A protein surface that mixes oily and aromatic side chains with charged ones poses a chemical problem: a binder has to cover the nonpolar parts while leaving polar groups either paired or open to water. The surface here belongs to an ABC transporter domain-containing protein, possibly a single domain of it, and the binder is a nanobody. All structures and binding effects below are computed, and only experiments could confirm them.

Target sequence: MEKFSLPVLSVQNLSAQSQAGWRAVSDISFDVGMGECIAIIGPNGSGKSSLLKAITRQFSIIAGKVELSGIDICQLSRQEMAQWISIVAQHEYVDPRLTVGEYVWLGRTPHACYFSQQEHENVVNQSLTDVGLYHKKEHHFGDLSGGEQQRANIARAFAQKARIILLDEPTNHLDPLARIELLNLVKAKGVTAIAVLHDLSLVSEFADKVLLLQNQKMVAYSCPEGVLNDRFISPTFGLRVIPFQHPRANSIIHHFEALGSNCYDQPRGGVV

Starting nanobody: EVQLVESGGGLVQAGGSLRLSCVASGIDVGRRYMAWYRQPPGNERDWVATITPKETEYADSVKGRFTVSRDNAKNTLYLQMNSLEPEDTATYYCWDFLFDIWGQGTLVTVSS

Backbone model:
Amino acid sequence: MEKFSLPVLSVQNLSAQSQAGWRAVSDISFDVGMGECIAIIGPNGSGKSSLLKAITRQFSIIAGKVELSGIDICQLSRQEMAQWISIVAQHEYVDPRLTVGEYVWLGRTPHACYFSQQEHENVVNQSLTDVGLYHKKEHHFGDLSGGEQQRANIARAFAQKARIILLDEPTNHLDPLARIELLNLVKAKGVTAIAVLHDLSLVSEFADKVLLLQNQKMVAYSCPEGVLNDRFISPTFGLRVIPFQHPRANSIIHHFEALGSNCYDQPRGGVV
Amino acid sequence: EVQLVESGGGLVQAGGSLRLSCVASGIDVGRRYMAWYRQPPGNERDWVATITPKETEYADSVKGRFTVSRDNAKNTLYLQMNSLEPEDTATYYCWDFLFDIWGQGTLVTVSS
């Protein structure tokens, strides 16, 4: 059994600014363990994507530090960063004439000189299999549906075999089933993952811990039930949170309602 | 190409000592998150010890008896094993976290 107490990612009193110089995040601290899935949530403009940009050094760190298994990221080259962290960005351009296999192969670039061609091919094929696209390896990327294109984006990130995958709103523009399946693929891989999620209904099944941001600052960092409640969600999102037992599974689901349409000041039916 | 090669295994009597070596090529061990694992005959692979740039950590079963270290000049990770017991009999593997690669292992047999 693998036991190790050092976090894979440690963010310590991090403040960062955009390239234009405005404050992007302030005084953020959290740790991520190996194999943990983290959801970052918060209102629009709260600093979610900016935090990912600070962690990847796209934004300048002005205070604090970020460590990858004890190594300050400021000591890493661009190639070394790509060996540690893969990113599925919110908006990615992909040449639609590439085959799916060729696109996923780009994930091997940070490792090109470190492994044999056969090892790279094996990784690409396995990454495609993990997302259910191996049968479309020779298809053009442009021929894929939007959901399949996002699975190909995930496969490219898997092929990078980085220790951390960052996902910036990876479920946008997907139908409800595709959103769930995409996050399940990531969680099933067992890789350390940090996802910015807009749809709060997806958080509990995906996340081991939830980081709530507001006004470029950290509000809470805890297990899903420790964050997805009226104490934190209502002041931040203007939503009431109603937890209840899943009728066919041994799990709690969270329902969200608007506060502004409700005259109640306390949950009269807010029984647990 | 990146490779990890373990050596130093063998037959040793209970109470004895061995030092295992893991020579790396294609990576620099000096700043890596690396670990030793062992697989007893017919059992699953168990964690033994971890070394990072900042610290070392040990499984409870080996704490105080085993020491992990590295020699950057030789690009080698070591596992010093003292006070060996028959329960320490296993194939020992070196592992690199960043690239998720393993050596082929070295067999340690501790006789009573």

Residues are numbered sequentially along each chain, without an antibody numbering scheme. At the start, the binder's CDR1 and CDR2 loops meet the target around Phe4, Leu6, Ser69 and Ile71, while CDR3 reaches from Met34 and Trp84 to Tyr114 and Phe115. Each candidate is made from, and compared with, the current lead, which is initially the starting nanobody. Mutations always refer to the binder.

Would you expect P53I/L98F to destabilise the binder–target complex?

Prediction: Yes, the complex is likely much less stable. In the lead, Pro53 of CDR2 rests against the target's Ile71, and Leu98 of CDR3 against its helical residues Gln83 and Trp84. The candidate cannot be placed reliably on the target, so its contacts are unknown. Removing proline may loosen CDR2, or phenylalanine may fit poorly against the helix, but the two effects cannot be separated.

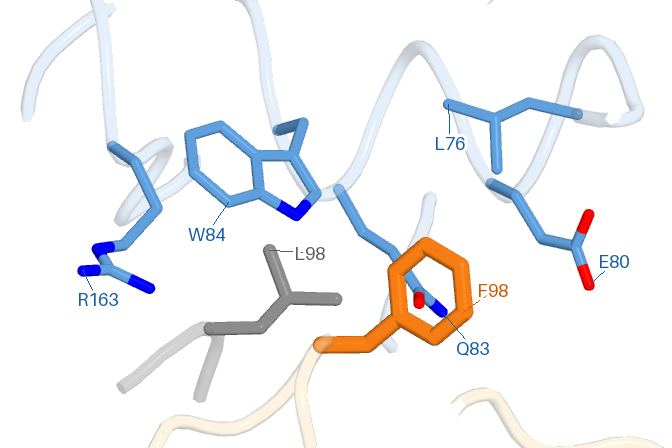
L98F beside target Gln83 and Trp84, with the old side chain in gray, the new one in orange and target residues in blue. The close-ups each come from a single predicted structure, whose polar contacts are dashed; the text follows the consensus of the predictions, so the two can differ.

Could you help me understand the effect of F97W on how well the binder recognises the target?

Prediction: Recognition suffers badly. The binder's Phe97, in CDR3, nestles among the target's Met34, Trp84 and Arg163. With tryptophan there, no dependable arrangement of the complex emerges. The larger double ring is probably more than this space can accommodate.

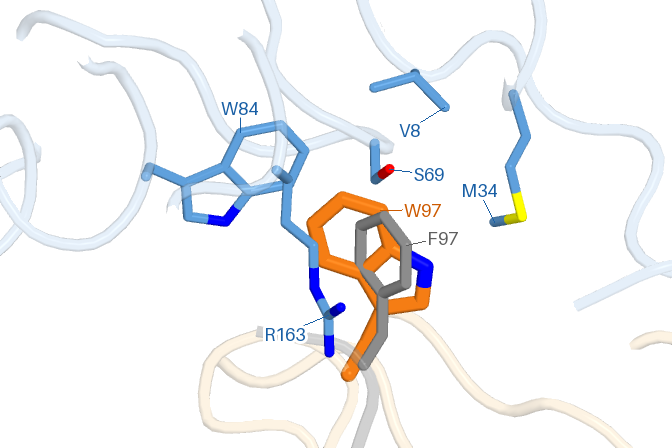
F97W among target Val8, Met34, Trp84 and Arg163.

Does the G26A/F99N candidate gain or lose affinity compared with the current lead?

Prediction: It loses a great deal of affinity. Gly26 in CDR1 only grazes the target's Tyr114, whereas Phe99 in CDR3 is surrounded by target Gln83, His111, Tyr114 and Phe115. The candidate's position on the target is uncertain. Losing a ring from such aromatic surroundings is the likelier cause, although alanine could also restrict the backbone of CDR1.

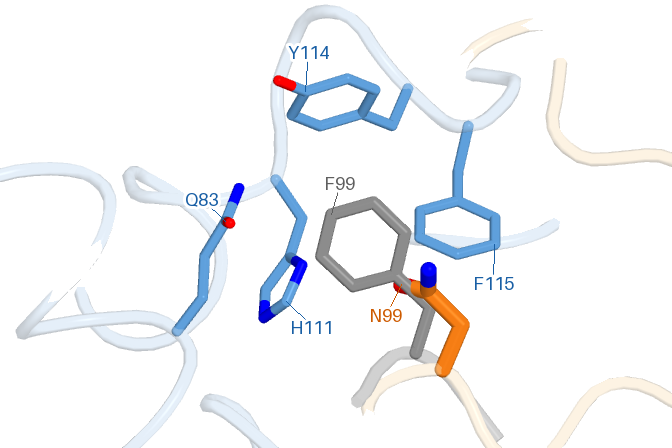
F99N with target Gln83, His111, Tyr114 and Phe115.

Is E57Y/F97D a gain-of-affinity pair of mutations?

Prediction: No, it reduces affinity. In CDR2, Glu57 hydrogen-bonds to the target's Ser5, including its backbone; tyrosine gives this up and leans on target Phe4. Asp97 exchanges the phenylalanine's nonpolar contacts for a hydrogen bond to target Ser69 and a salt bridge with Arg163. Other contacts shift too, and the binder's Tyr37 loses its hydrogen bond to target Glu2. The new interactions apparently fail to repay what is lost, though neither mutation can be blamed alone.

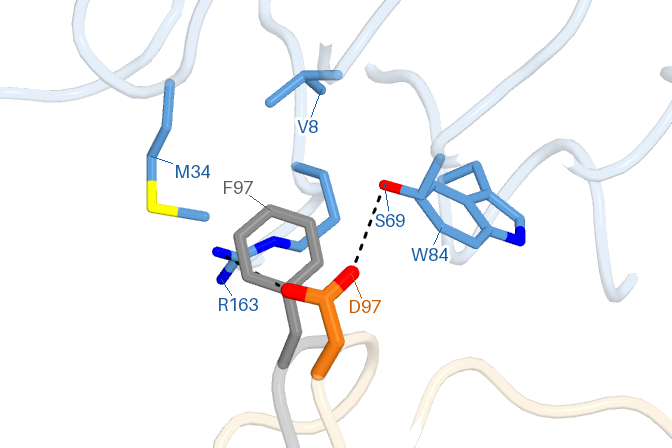
F97D with target Met34, Ser69, Trp84 and Arg163.

Is the T52D candidate an improvement over the current lead for binding the target?

Prediction: No, it is a step backward. Thr52 in CDR2 touches the target's Phe4 and Leu6. Aspartate keeps only Leu6, and the bond between binder Tyr37 and target Glu2 disappears. A charged group next to these oily residues may pay a price for shedding water without finding a partner.

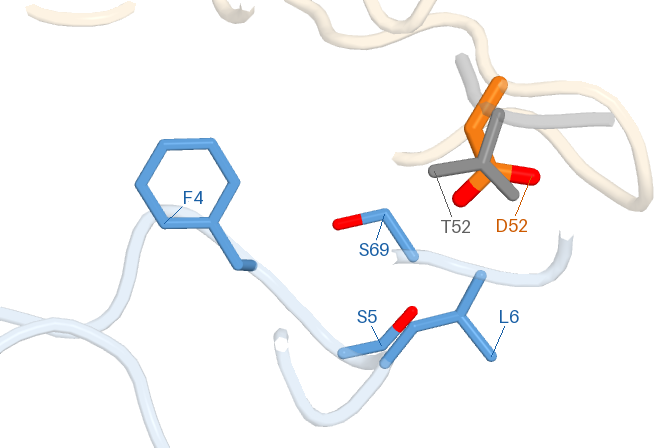
T52D near target Phe4, Leu6 and Ser69.

How does F99S alter the way the binder recognises the target?

Prediction: Recognition worsens sharply. The small, polar serine replaces the ring that lies against target Gln83, His111, Tyr114 and Phe115, and the modelled complex has no reliable geometry. This single mutation suggests that Phe99 is an anchor, and that its removal could have been enough to sink G26A/F99N.

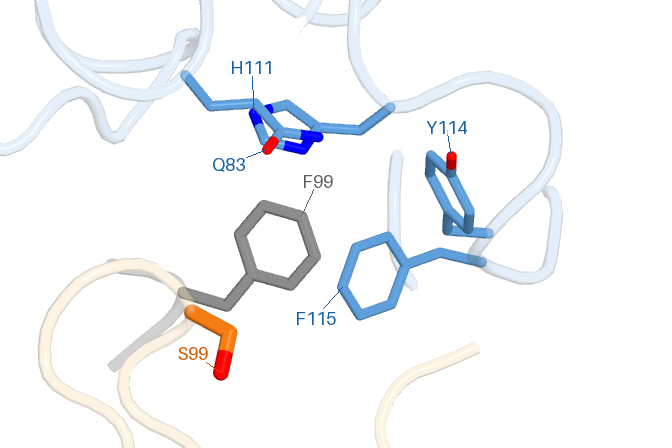
F99S with target Gln83, His111, Tyr114 and Phe115.

Would you expect V29I/T52N to destabilise the complex?

Prediction: No, the complex is likely stabilised, and this candidate becomes the current lead. Position 29 in CDR1 makes no lasting contact with the target as either valine or isoleucine, but nearby Ile27 now meets target Tyr114. Asn52 keeps target Leu6 and lets go of Phe4, and the binder's Tyr37 again loses Glu2. These same losses accompany T52D, so they alone do not decide the outcome. Ile29 may reshape CDR1 from within, but either mutation could be responsible for the gain.

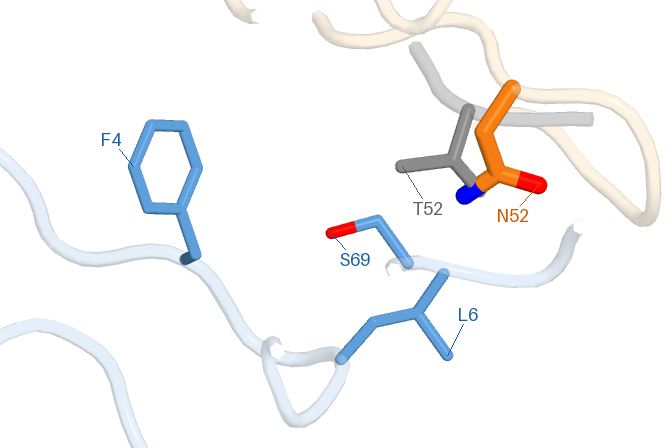
T52N near target Phe4, Leu6 and Ser69.

What effect does I27F have on how well the binder recognises the target?

Prediction: Recognition improves, and Phe27 joins Ile29 and Asn52 in the current lead. Curiously, the phenylalanine only brushes target Tyr114, with which isoleucine made firmer contact. The gains lie elsewhere: the binder's framework Val2 reaches target Phe115, and its Arg31 reaches target Ile71. The ring may therefore act indirectly, by settling CDR1 and its neighbours against the surface.

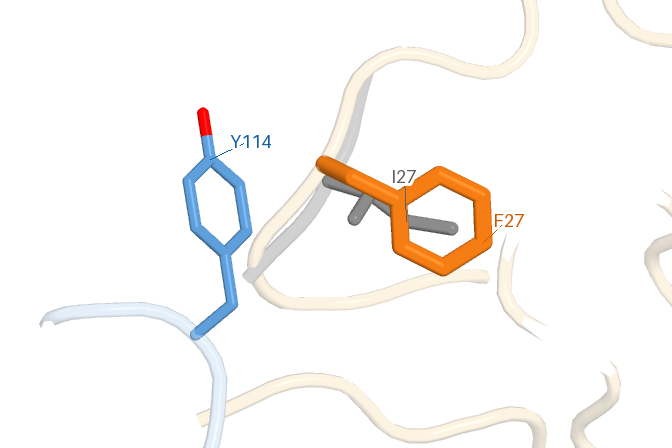
I27F beside target Tyr114.

Does the L98R candidate gain or lose affinity relative to the current lead?

Prediction: It loses affinity by a wide margin. Arginine stays against the target's Trp84 and forms a salt bridge with Glu80, but it abandons leucine's contact with Gln83. The binder's Arg31 also leaves target Ile71. A compact nonpolar side chain seems to suit this helix better than a long, charged one, even when that charge finds a partner.

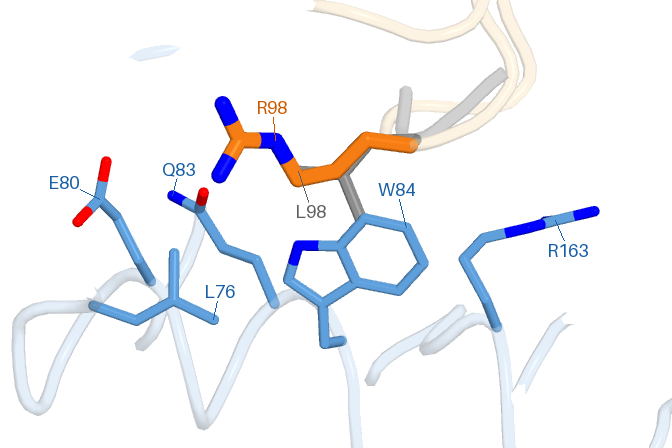
L98R with target Glu80, Gln83, Trp84 and Arg163.

Is D100Y a gain-of-affinity mutation?

Prediction: No, it greatly reduces affinity. Asp100 in CDR3 makes only glancing contact with the target's Arg163, yet the tyrosine candidate finds no convincing placement. So light a contact does not explain the loss. Aspartate may offer a useful opposite charge or help shape CDR3 between its nonpolar neighbours.

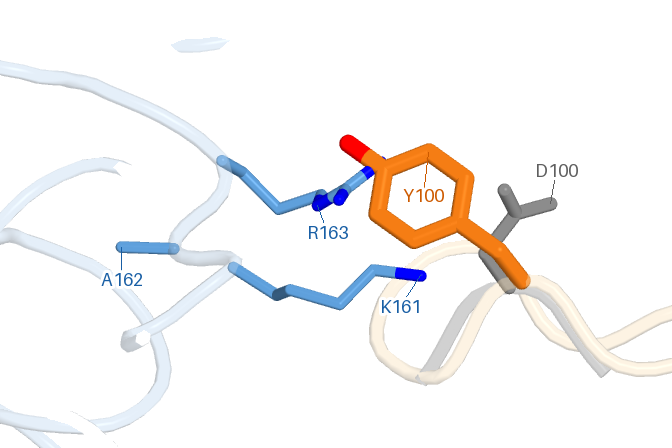
D100Y, laid onto the earlier design's pose, near target Lys161, Ala162 and Arg163.

Is the F97Y candidate an improvement over the current lead?

Prediction: No, it is about on par, so the lead keeps phenylalanine. In this lead, Phe97 touches target Phe4 and Val8 as well as Met34, Trp84 and Arg163. Tyrosine retains Met34, Trp84 and Arg163 but loses the others. Taken with F97W, this suggests that the site accepts a single six-membered ring and gains nothing from an added hydroxyl.

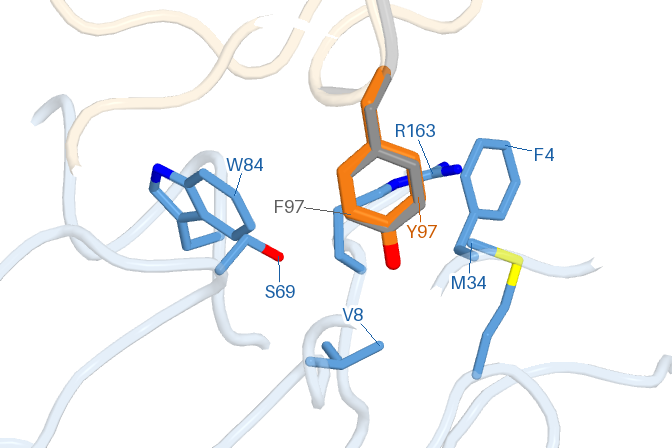
F97Y among target Phe4, Val8, Met34, Trp84 and Arg163.

How does N52D alter the way the binder recognises the target?

Prediction: Recognition worsens. Asparagine lies against target Leu6, while aspartate only skims Leu6 and Ser69, and the binder's Pro53 slips off target Gly70. The two side chains are almost the same shape, which points to charge as the problem. T52D supports that reading.

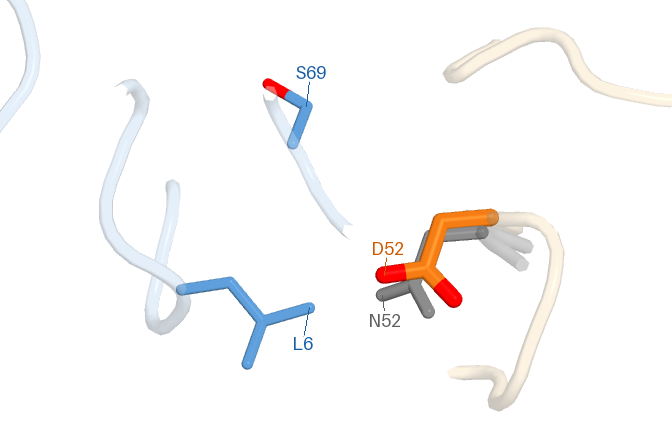
N52D near target Leu6 and Ser69.

Would you expect N52H/F97P to destabilise the complex?

Prediction: Yes, the complex is likely strongly destabilised. His52 preserves the contact with target Leu6, but Pro97 gives up the whole nonpolar cluster and retains only a faint touch on target Arg163. The binder's Arg31, Tyr33 and Pro53 also lose target Ile71, Leu6 and Gly70, respectively. Removing the aromatic ring and constraining the CDR3 backbone is the more plausible cause, though histidine is not tested alone.

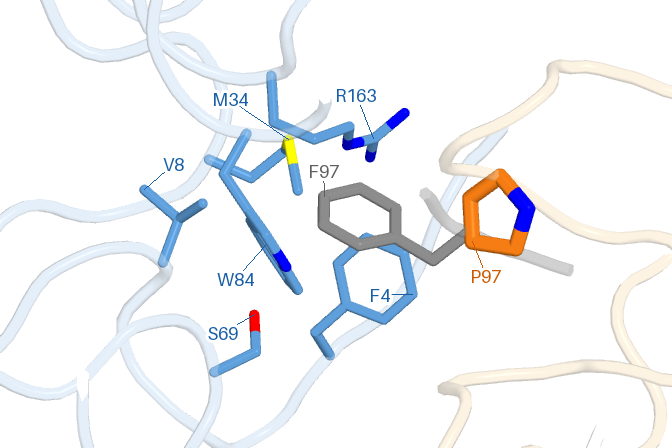
F97P with target Phe4, Val8, Met34, Trp84 and Arg163.

Could you help me understand what Y33M does to recognition of the target?

Prediction: Recognition improves, and this candidate becomes the current lead. Methionine in CDR1 touches the same target residues as tyrosine: Phe4, Leu6 and Ser69. The differences appear in CDR2, where Asn52 moves from target Leu6 to Ser69, Glu55 meets Leu6, and Lys54 settles against Glu67. The slimmer, more flexible side chain may let the neighbouring loop sit more snugly.

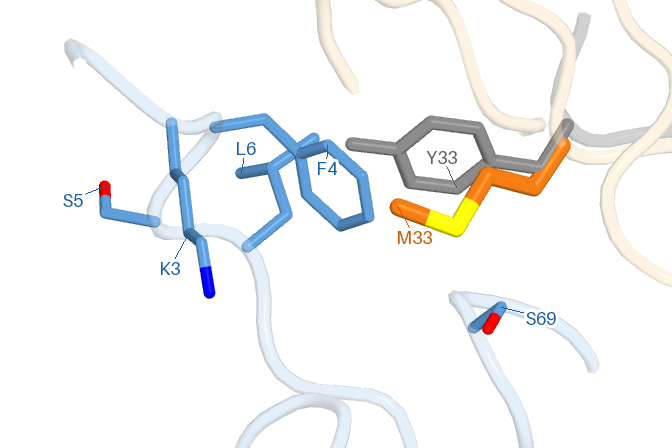
Y33M beside target Phe4, Leu6 and Ser69.

The best design overall carries I27F/V29I/Y33M/T52N. It is predicted to bind far better than the starting nanobody, and its interface is modelled with confidence.

Final nanobody: EVQLVESGGGLVQAGGSLRLSCVASGFDIGRRMMAWYRQPPGNERDWVATINPKETEYADSVKGRFTVSRDNAKNTLYLQMNSLEPEDTATYYCWDFLFDIWGQGTLVTVSS

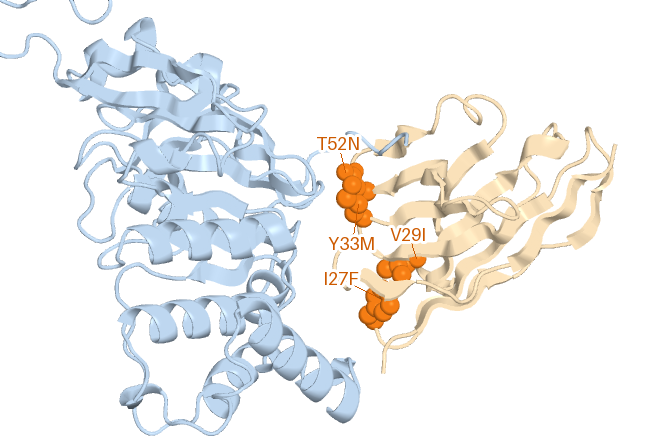
The final complex, with the target in pale blue, the binder in pale orange and the side chains that differ from the start as orange spheres.

For this target, the predictions favor a nonpolar CDR3 at the heart of the interface. Binder position 97 suits phenylalanine or tyrosine against target Met34, Trp84 and Arg163. Position 98 suits leucine against Gln83 and Trp84, and position 99 suits phenylalanine among His111, Tyr114 and Phe115. Aspartate is worth keeping at position 100, where it forms a salt bridge with target Arg163 in the final model.

Around the target's Phe4, Leu6 and Ser69, the predictions favor flexible methionine at binder position 33 and a neutral residue at 52, where asparagine is carried forward together with Ile29. Phe27 appears to help indirectly. The final model also retains the binder's Lys54 paired with target Glu67, its Glu57 hydrogen-bonded to Ser5 and Leu6, and its Pro53 against Gly70 and Ile71, although none of these is tested alone.

The predictions argue against tryptophan at 97, arginine at 98, small polar residues at 99, tyrosine at 100 and aspartate at 52. More broadly, they discourage trading CDR3's nonpolar contacts for new salt bridges.